Designing a minibinder against a Bacillaceae iron-sulfur cluster biosynthesis protein

An arginine on a target loop, right after a proline, was the most distinctive residue of this site, with two acidic side chains of the starting binder paired to its charge. The target was an iron-sulfur cluster biosynthesis family protein from Bacillaceae, possibly a single domain of it, and the binder was a helical minibinder of 79 residues. All structures and binding effects here were computed, and none was measured.

Target sequence: MNIEWTESAIKKVSEKIGEKKGHITLKYDTDGCGCAVNGVTALWFADEYEKDAEKIDTNYLPVYMEKSKQIFMDDRMKIDFLPEVNSFQLRSANGILNPRMSFFERKKSGSAFY

Starting binder sequence: NEEEYKKSELYSLYRQFKPIAKYLLKHLKDEEYKQWVEKNYRQIRNLFRNGEYEKISVEGFEFLLNTFKEIYEDDEKNQ

The predicted pose of the binder on its target:
């Protein structure tokens, strides 16, 4: 699996996290949505990551992702930030995976990440 | 009962969702956005058609509806 950040996305994440310590997780939520086969992706910045998460090296910060959820993703993905709508976007070679992807920050909370 | 309340809430969301989805499928020019919209609309529509309401999260459907609304509003501004 390969993940690339655009320059726009790198700049925006750096602005949001500043000097904070933590991990970036690409979360694919099937439990909260339930209504979509592919679920909804989001970026999470937190000091913990998923129990079965794999570390994915990128051209920027590493991205953690649950191994069990990678079947819903493509081999090559790009994380972009669209300043015009103030939102991230997840793309692949096969099209848009999430046109408006949220970025969340979570302080120490064991229940959200296992 | 809770099942009837959830079903009523889901139909309320669907009444907002369906017109927006149909508008986007007709008017979006960006093919990648259009494919994403079509995929998600078909998934929700099929769940409603099959009466599979237990597979639909109210919170998840609200999120999806809001994303459709944002795409609609952005498309409207750029038209």
């Amino acid at each position: 699996m390969n993940i690339e950040w655009t320059e726009s996305a790198i700049k925006k994440v750096s602005e949001k996290i500043g000097e904070k310590k933590g991990h970036i997780t690409l979360k694919y939520d099937t439990d909260g949505c339930g209504c979509a086969v592919n679920g909804v992706t989001a970026l999470w910045f937190a000091d913990e990551y998923e129990k079965d998460a794999e570390k994915i090296d990128t051209n920027y910060l590493p991205v953690y992702m649950e191994k069990s959820k990678q079947i819903f993703m493509d081999d090559r993905m790009k994380i972009d930030f669209l300043p015009e709508v103030n939102s991230f976007q997840l793309r692949s070679a096969n099209g848009i995976l999430n046109p408006r992807m949220s970025f969340f920050e979570r302080k120490k909370s064991g229940s959200a990440f296992y | 009962n809770e099942e009837e309340y959830k079903k009523s809430e889901l139909y309320s969301l669907y009444r907002q969702f369906k017109p927006i989805a149909k508008y986007l499928l007709k008017h979006l020019k960006d093919e990648e956005y259009k494919q994403w919209v079509e995929k998600n609309y078909r998934q929700i529509r099929n769940l409603f058609r099959n009466g599979e309401y237990e597979k639909i999260s109210v919170e998840g459907f609200e999120f999806l509806l809001n994303t459709f609304k944002e795409i609609y509003e952005d498309d409207e501004k750029n038209q």

In the starting model, the binder's second helix laid Glu32, Tyr33 and Trp36 against the target around Ile96, while its third helix brought Thr67, Glu70 and Asp74 to that arginine, Arg100. Each round made one substitution in the best design so far, which I call the template, and was judged against it.

Round 1 tried L64N in the binder's third helix, where Leu64 had no lasting contact with the target. The substitution was predicted to be detrimental to binding, and the template stayed. The variant could not be placed on the target with confidence. A leucine that makes no interface contact may still hold the helices together, and asparagine, being polar and a poor helix former, would do that job badly.

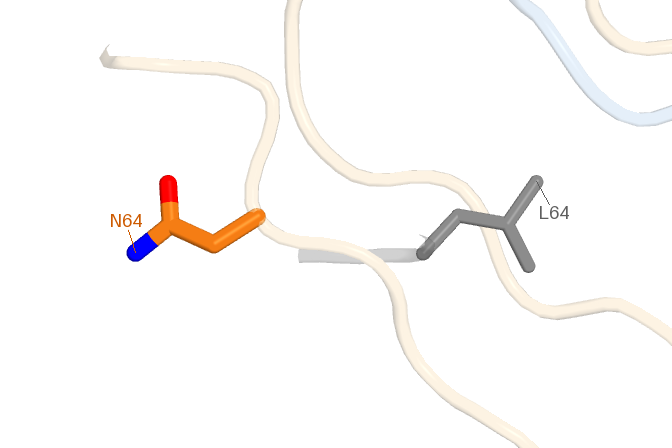
L64N laid onto the earlier design's pose, with the old side chain gray and the new one orange; target residues, blue in these close-ups, are too distant to be drawn here. Here and below, any dashes link polar atoms that lie close in one sampled model; the text goes by what most predictions agree on, which may be fewer bonds.

Round 2 tried G60A in the same helix, where Gly60 only grazed the target's Gly32, Cys33 and Cys35. The computed verdict was neutral, and the glycine was kept. Ala60 brushed the target's Val40, and the binder's Lys55 came to rest against the target's Cys33. This pose apparently had room for a methyl group but little to gain from one.

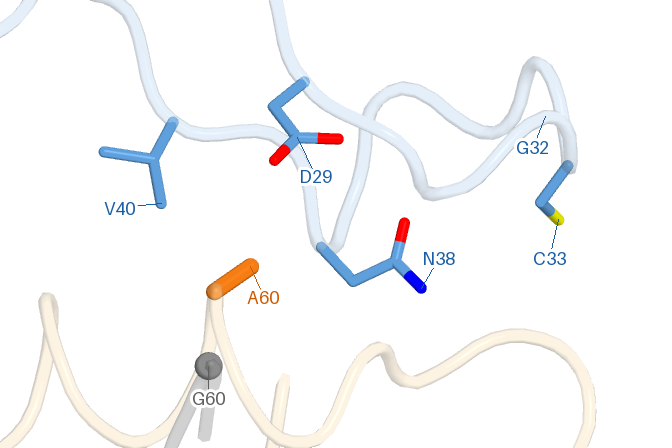
G60A with target residues Asp29, Gly32, Cys33, Asn38 and Val40.

Round 3 tried E32I in the second helix. The binder's Glu32 formed a salt bridge with the target's Arg91 and lay against Gly95 and Ile96. The prediction marked this as probably a worse binder, and it was dropped. No reliable bound arrangement emerged. Isoleucine might seem a good neighbour for Ile96, but it cannot pair with an arginine, and the missing charge was the likely cost.

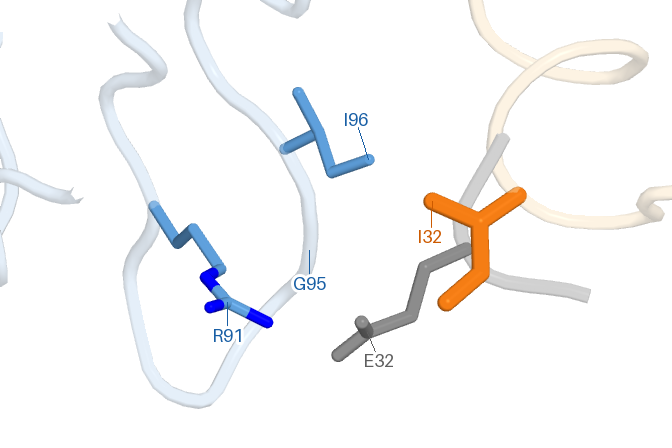
E32I with target residues Arg91, Gly95 and Ile96.

Round 4 tried E32F, exchanging the same partner of the target's Arg91 for an aromatic ring. In the model it appeared to impair binding, so Glu32 stayed. The binder's position on the target was uncertain. Phenylalanine can stack against arginine when the geometry allows, but that possibility did not seem to make up for a salt bridge.

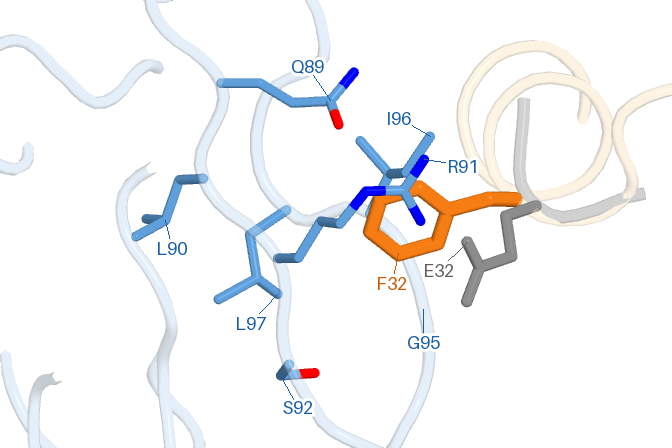
E32F laid onto the earlier design's pose, with target residues including Gln89, Arg91, Gly95, Ile96 and Leu97.

Round 5 tried Q43K further along the second helix, where Gln43 rested against the target's Val37. This was a predicted loss for binding and was not kept. The model gave no trustworthy complex from which to read new contacts. Lysine may have been a poor fit because it put a full charge, in place of a neutral amide, beside an uncharged stretch of target loop.

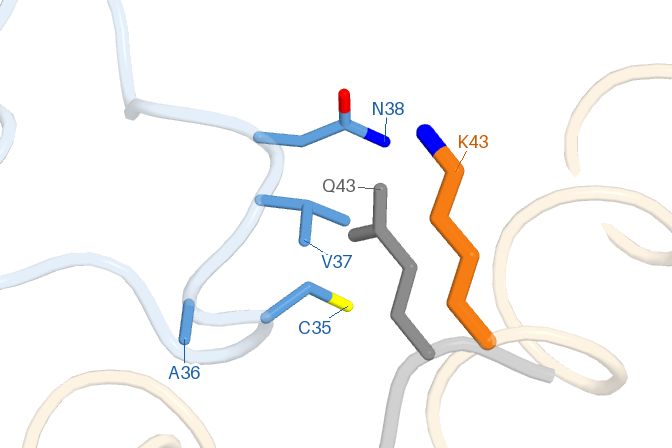
Q43K with target residues Cys35, Ala36, Val37 and Asn38.

Round 6 tried E59K in the third helix, where Glu59 made only glancing contact with the target's Gly32. The predicted consequence was improved binding, and this design became the template. Lys59 lay against the target's Asp31. With Asp29 also in that part of the target, reversing the charge plausibly turned repulsion into attraction. A residue that hardly touches the target can still feel its charges.

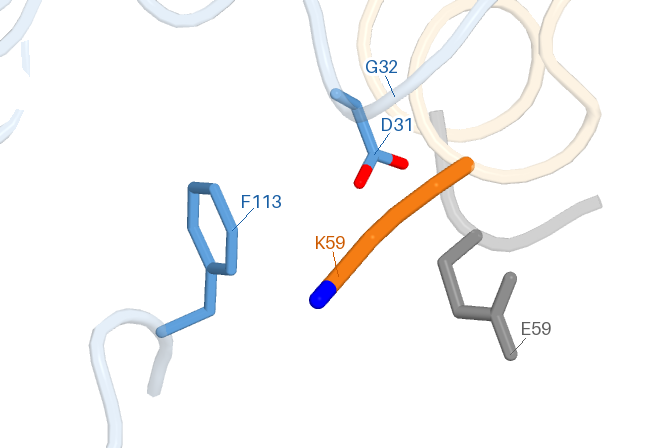
E59K with target residues Asp31, Gly32 and Phe113.

Round 7 tried L64N on the template carrying Lys59, in which the binder's Leu64 still had no consistent target partner. The calculation made it likely to be strongly detrimental to binding, and it was discarded. Again the binder found no convincing placement. Seeing this in two backgrounds supported the idea that Leu64 served the binder's own fold, though target contacts alone could not establish that.

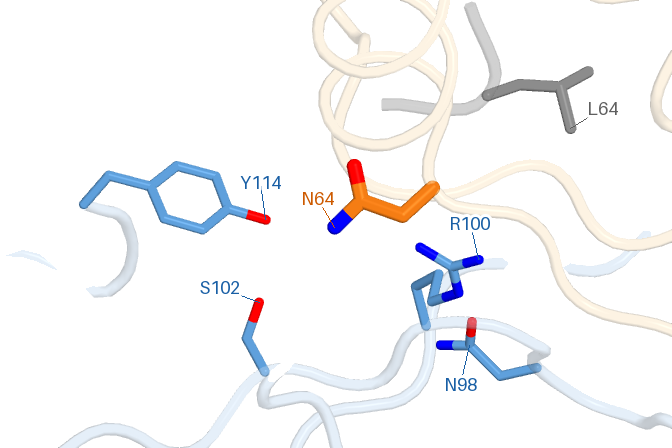
L64N laid onto the earlier design's pose, with target residues Asn98, Arg100, Ser102 and Tyr114.

Round 8 tried E54A in the loop between the binder's second and third helices. Glu54 had no persistent contact with the target. The modelled verdict was neutral, leaving the template unchanged. Ala54 had no such contact either, although elsewhere the binder's Tyr33 gained a hydrogen bond to the target's Arg100. The glutamate side chain seemed dispensable in this pose.

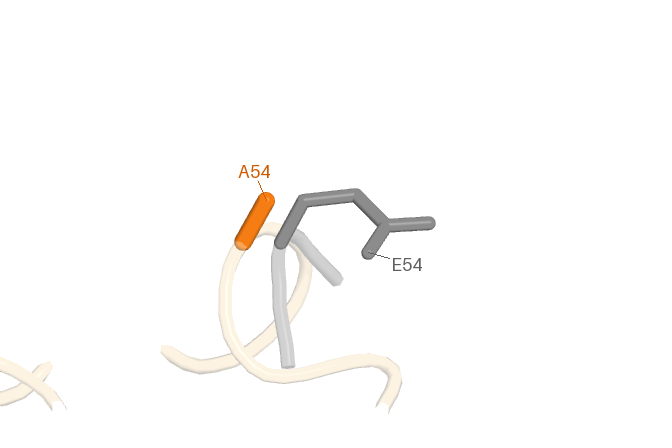
E54A, with no target residue near enough to be drawn.

Round 9 tried E54R, reversing the charge of that same unengaged loop residue. By prediction it was probably a neutral change, and it was not carried forward. Arg54 also formed no lasting contact. With negative, neutral and positive side chains faring alike, charge probably mattered little here, unlike at binder position 59 beside the target's acidic patch.

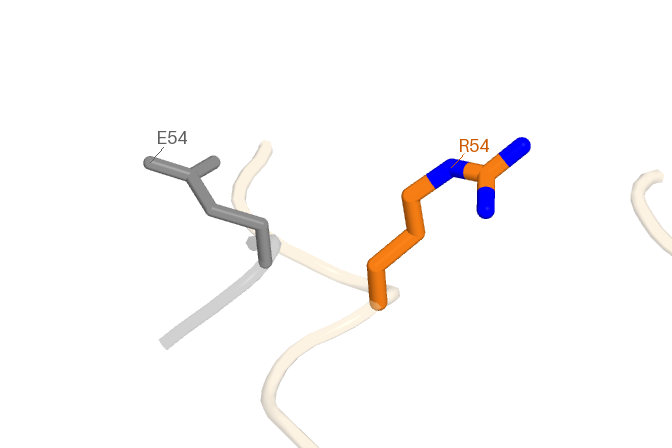
E54R, with no target residue near enough to be drawn.

Round 10 tried E32D, shortening the binder's glutamate that paired with the target's Arg91 and leaned on Ile96. It appeared to have no real effect on predicted binding, and the template kept Glu32. Asp32 preserved both contacts. The binder's Tyr33 also gained a hydrogen bond to the target's Arg100, and its Phe63 met the target's Gly34. The negative charge seemed to matter more than the length of the side chain carrying it.

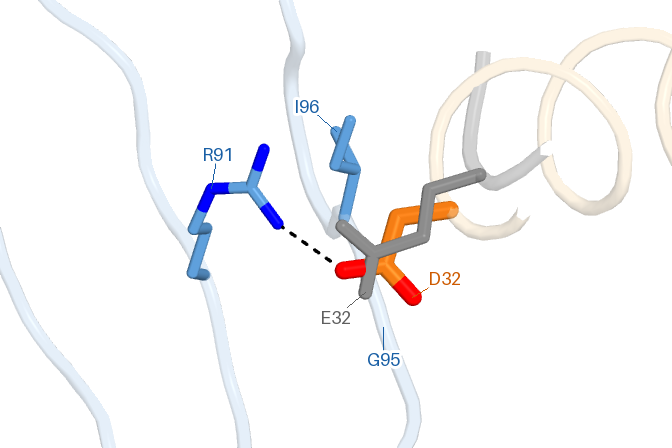
E32D with target residues Arg91, Gly95 and Ile96.

Round 11 tried E54I at the binder's loop glutamate, which still lacked a steady target partner. It was a large loss for computed binding and was rejected. No dependable complex came out, and the contacts did not explain why. Since alanine and arginine were tolerated, losing the acid was an unlikely cause. Isoleucine branches next to the backbone, so it may have restricted a shape that the loop needed.

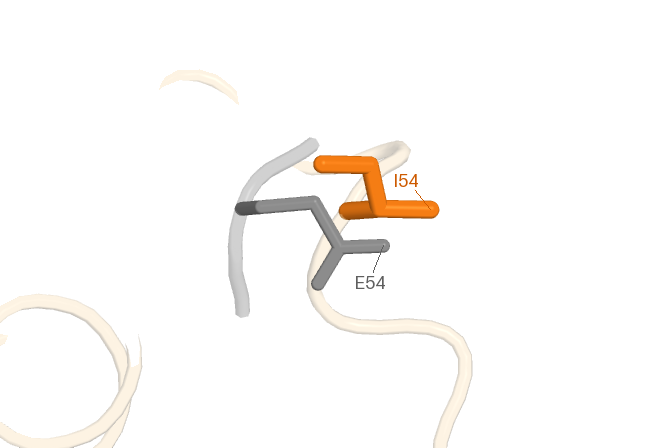
E54I, with no target residue near enough to be drawn.

Round 12 tried E32H, putting an imidazole where the binder's Glu32 met the target's Arg91 and Ile96. The expected consequence was weaker binding, so the template stood. The model could not settle on a bound position. Histidine can form hydrogen bonds but offers no negative charge, which fitted the inference from isoleucine, phenylalanine and aspartate that this position needed a carboxylate.

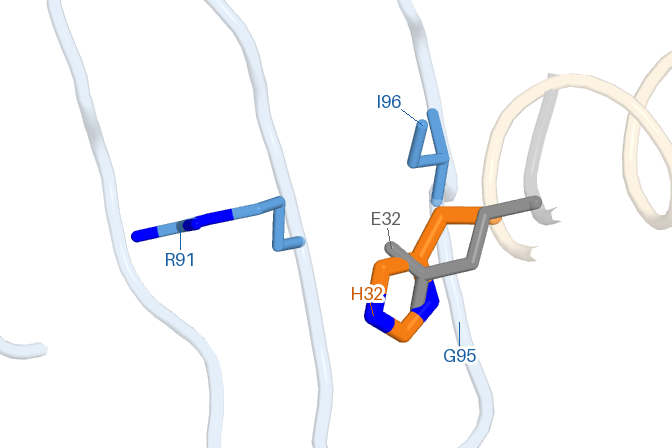
E32H with target residues Arg91, Gly95 and Ile96.

Round 13 tried Q43R. In this template, the binder's Gln43 was hydrogen bonded to the target's Asn38. The substitution was predicted to be detrimental to binding and was set aside. Its placement on the target was unreliable. Arginine has plenty of hydrogen bond donors, but like lysine it is long and positive, and either property may have suited this spot less than a neutral amide.

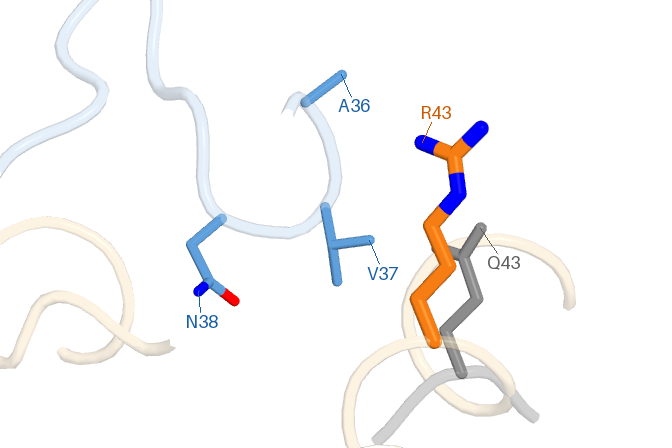
Q43R with target residues Ala36, Val37 and Asn38.

Round 14 tried F61L in the third helix, where Phe61 just brushed the target's Ala36. The computed verdict was a large gain, and the design, now carrying E59K and F61L, became the template. Leu61 itself only grazed the target's Asn38, but the binder shifted its pose. Its Gln43 gained a hydrogen bond to the backbone of the target's Val37, while its Ile44 and Glu54 settled against the target's Asn38 and Cys35, respectively. The binder's Ile71 lost contact with the target's Pro99. The benefit was probably indirect, with a smaller hydrophobic side chain letting the binder sit more snugly along this target loop.

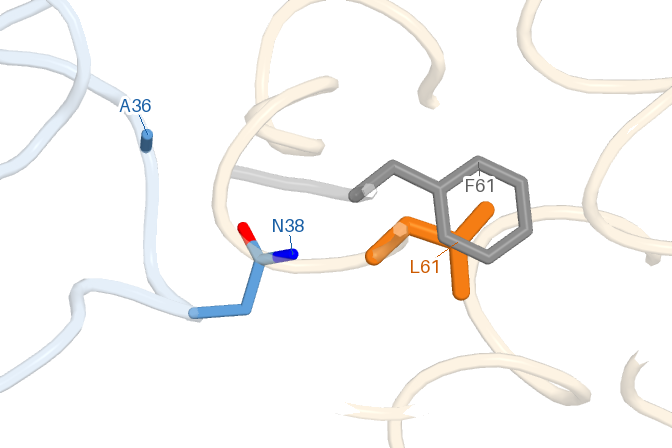
F61L with target residues Ala36 and Asn38.

Round 15 tried G60A on this template, where the binder's Gly60 lightly touched the target's Asn38 and Val40. The prediction pointed to a worse binder, and glycine was retained. Ala60 pressed against Asn38. The binder's Gln43 traded its hydrogen bond and packing with the target's Val37 for a hydrogen bond to Asn38, and the binder's Ile44 lost its contact with Asn38. The methyl group tolerated in round 2 now seemed to disturb the fit, a reminder that a result can depend on the pose in which it was obtained.

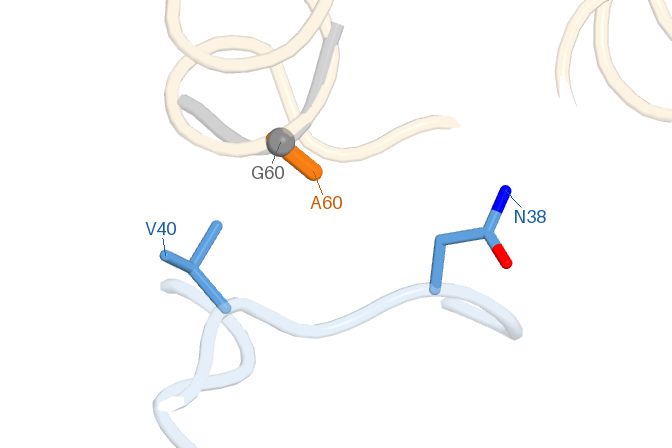
G60A with target residues Asn38 and Val40.

Round 16 tried G60S, giving a small polar side chain to the same binder position near the target's Asn38 and Val40. It appeared to impair modelled binding and was not adopted. Ser60 lay against Asn38 and hydrogen bonded to its backbone. As with alanine in this pose, the added bulk probably cost more than the new contact returned.

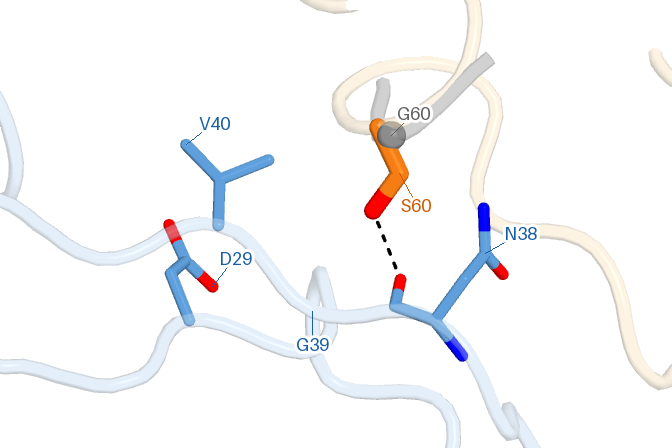
G60S with target residues Asp29, Asn38, Gly39 and Val40.

The best design overall was the one from round 14, with E59K and F61L as its only substitutions. It was predicted to bind far better than the start, and its interface was modelled with confidence.

Final binder sequence: NEEEYKKSELYSLYRQFKPIAKYLLKHLKDEEYKQWVEKNYRQIRNLFRNGEYEKISVKGLEFLLNTFKEIYEDDEKNQ

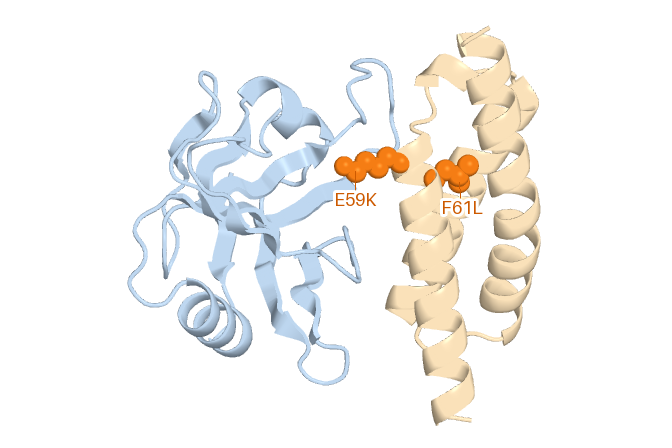
The whole final complex, with the target pale blue, the binder pale orange and the side chains changed by E59K and F61L as orange spheres.

The predictions favored a binder that matched the target's charges locally. That meant an acid at binder position 32 for the target's Arg91, with glutamate or aspartate serving about equally, and a lysine at position 59, which in the final model formed a salt bridge with the target's Asp29 and lay against Asp31. The binder's Asp74 paired with the target's Arg100, with Thr67 alongside. Aromatic binder residues supplied much of the packing: Tyr33 and Trp36 covered the target's Ile96 and hydrogen bonded to Gln89 and the Leu97 backbone, respectively, Trp36 also met Pro99, and Phe63 met Val40 and Asn98. These aromatics, Thr67 and Asp74 were never varied, so their importance rested on modelled contacts alone.

Along the target loop from Cys35 to Asn38, the predictions favored a neutral glutamine at binder position 43, leucine over phenylalanine at 61 and, once that leucine was present, glycine at 60. In that arrangement the backbones of the binder's Lys55 and Ser57 also hydrogen bonded to the loop. They argued against replacing the acid at 32 with an uncharged residue, long positive side chains at 43, isoleucine at 54 and asparagine at 64, even though the last two positions had no steady target contact when they were tested.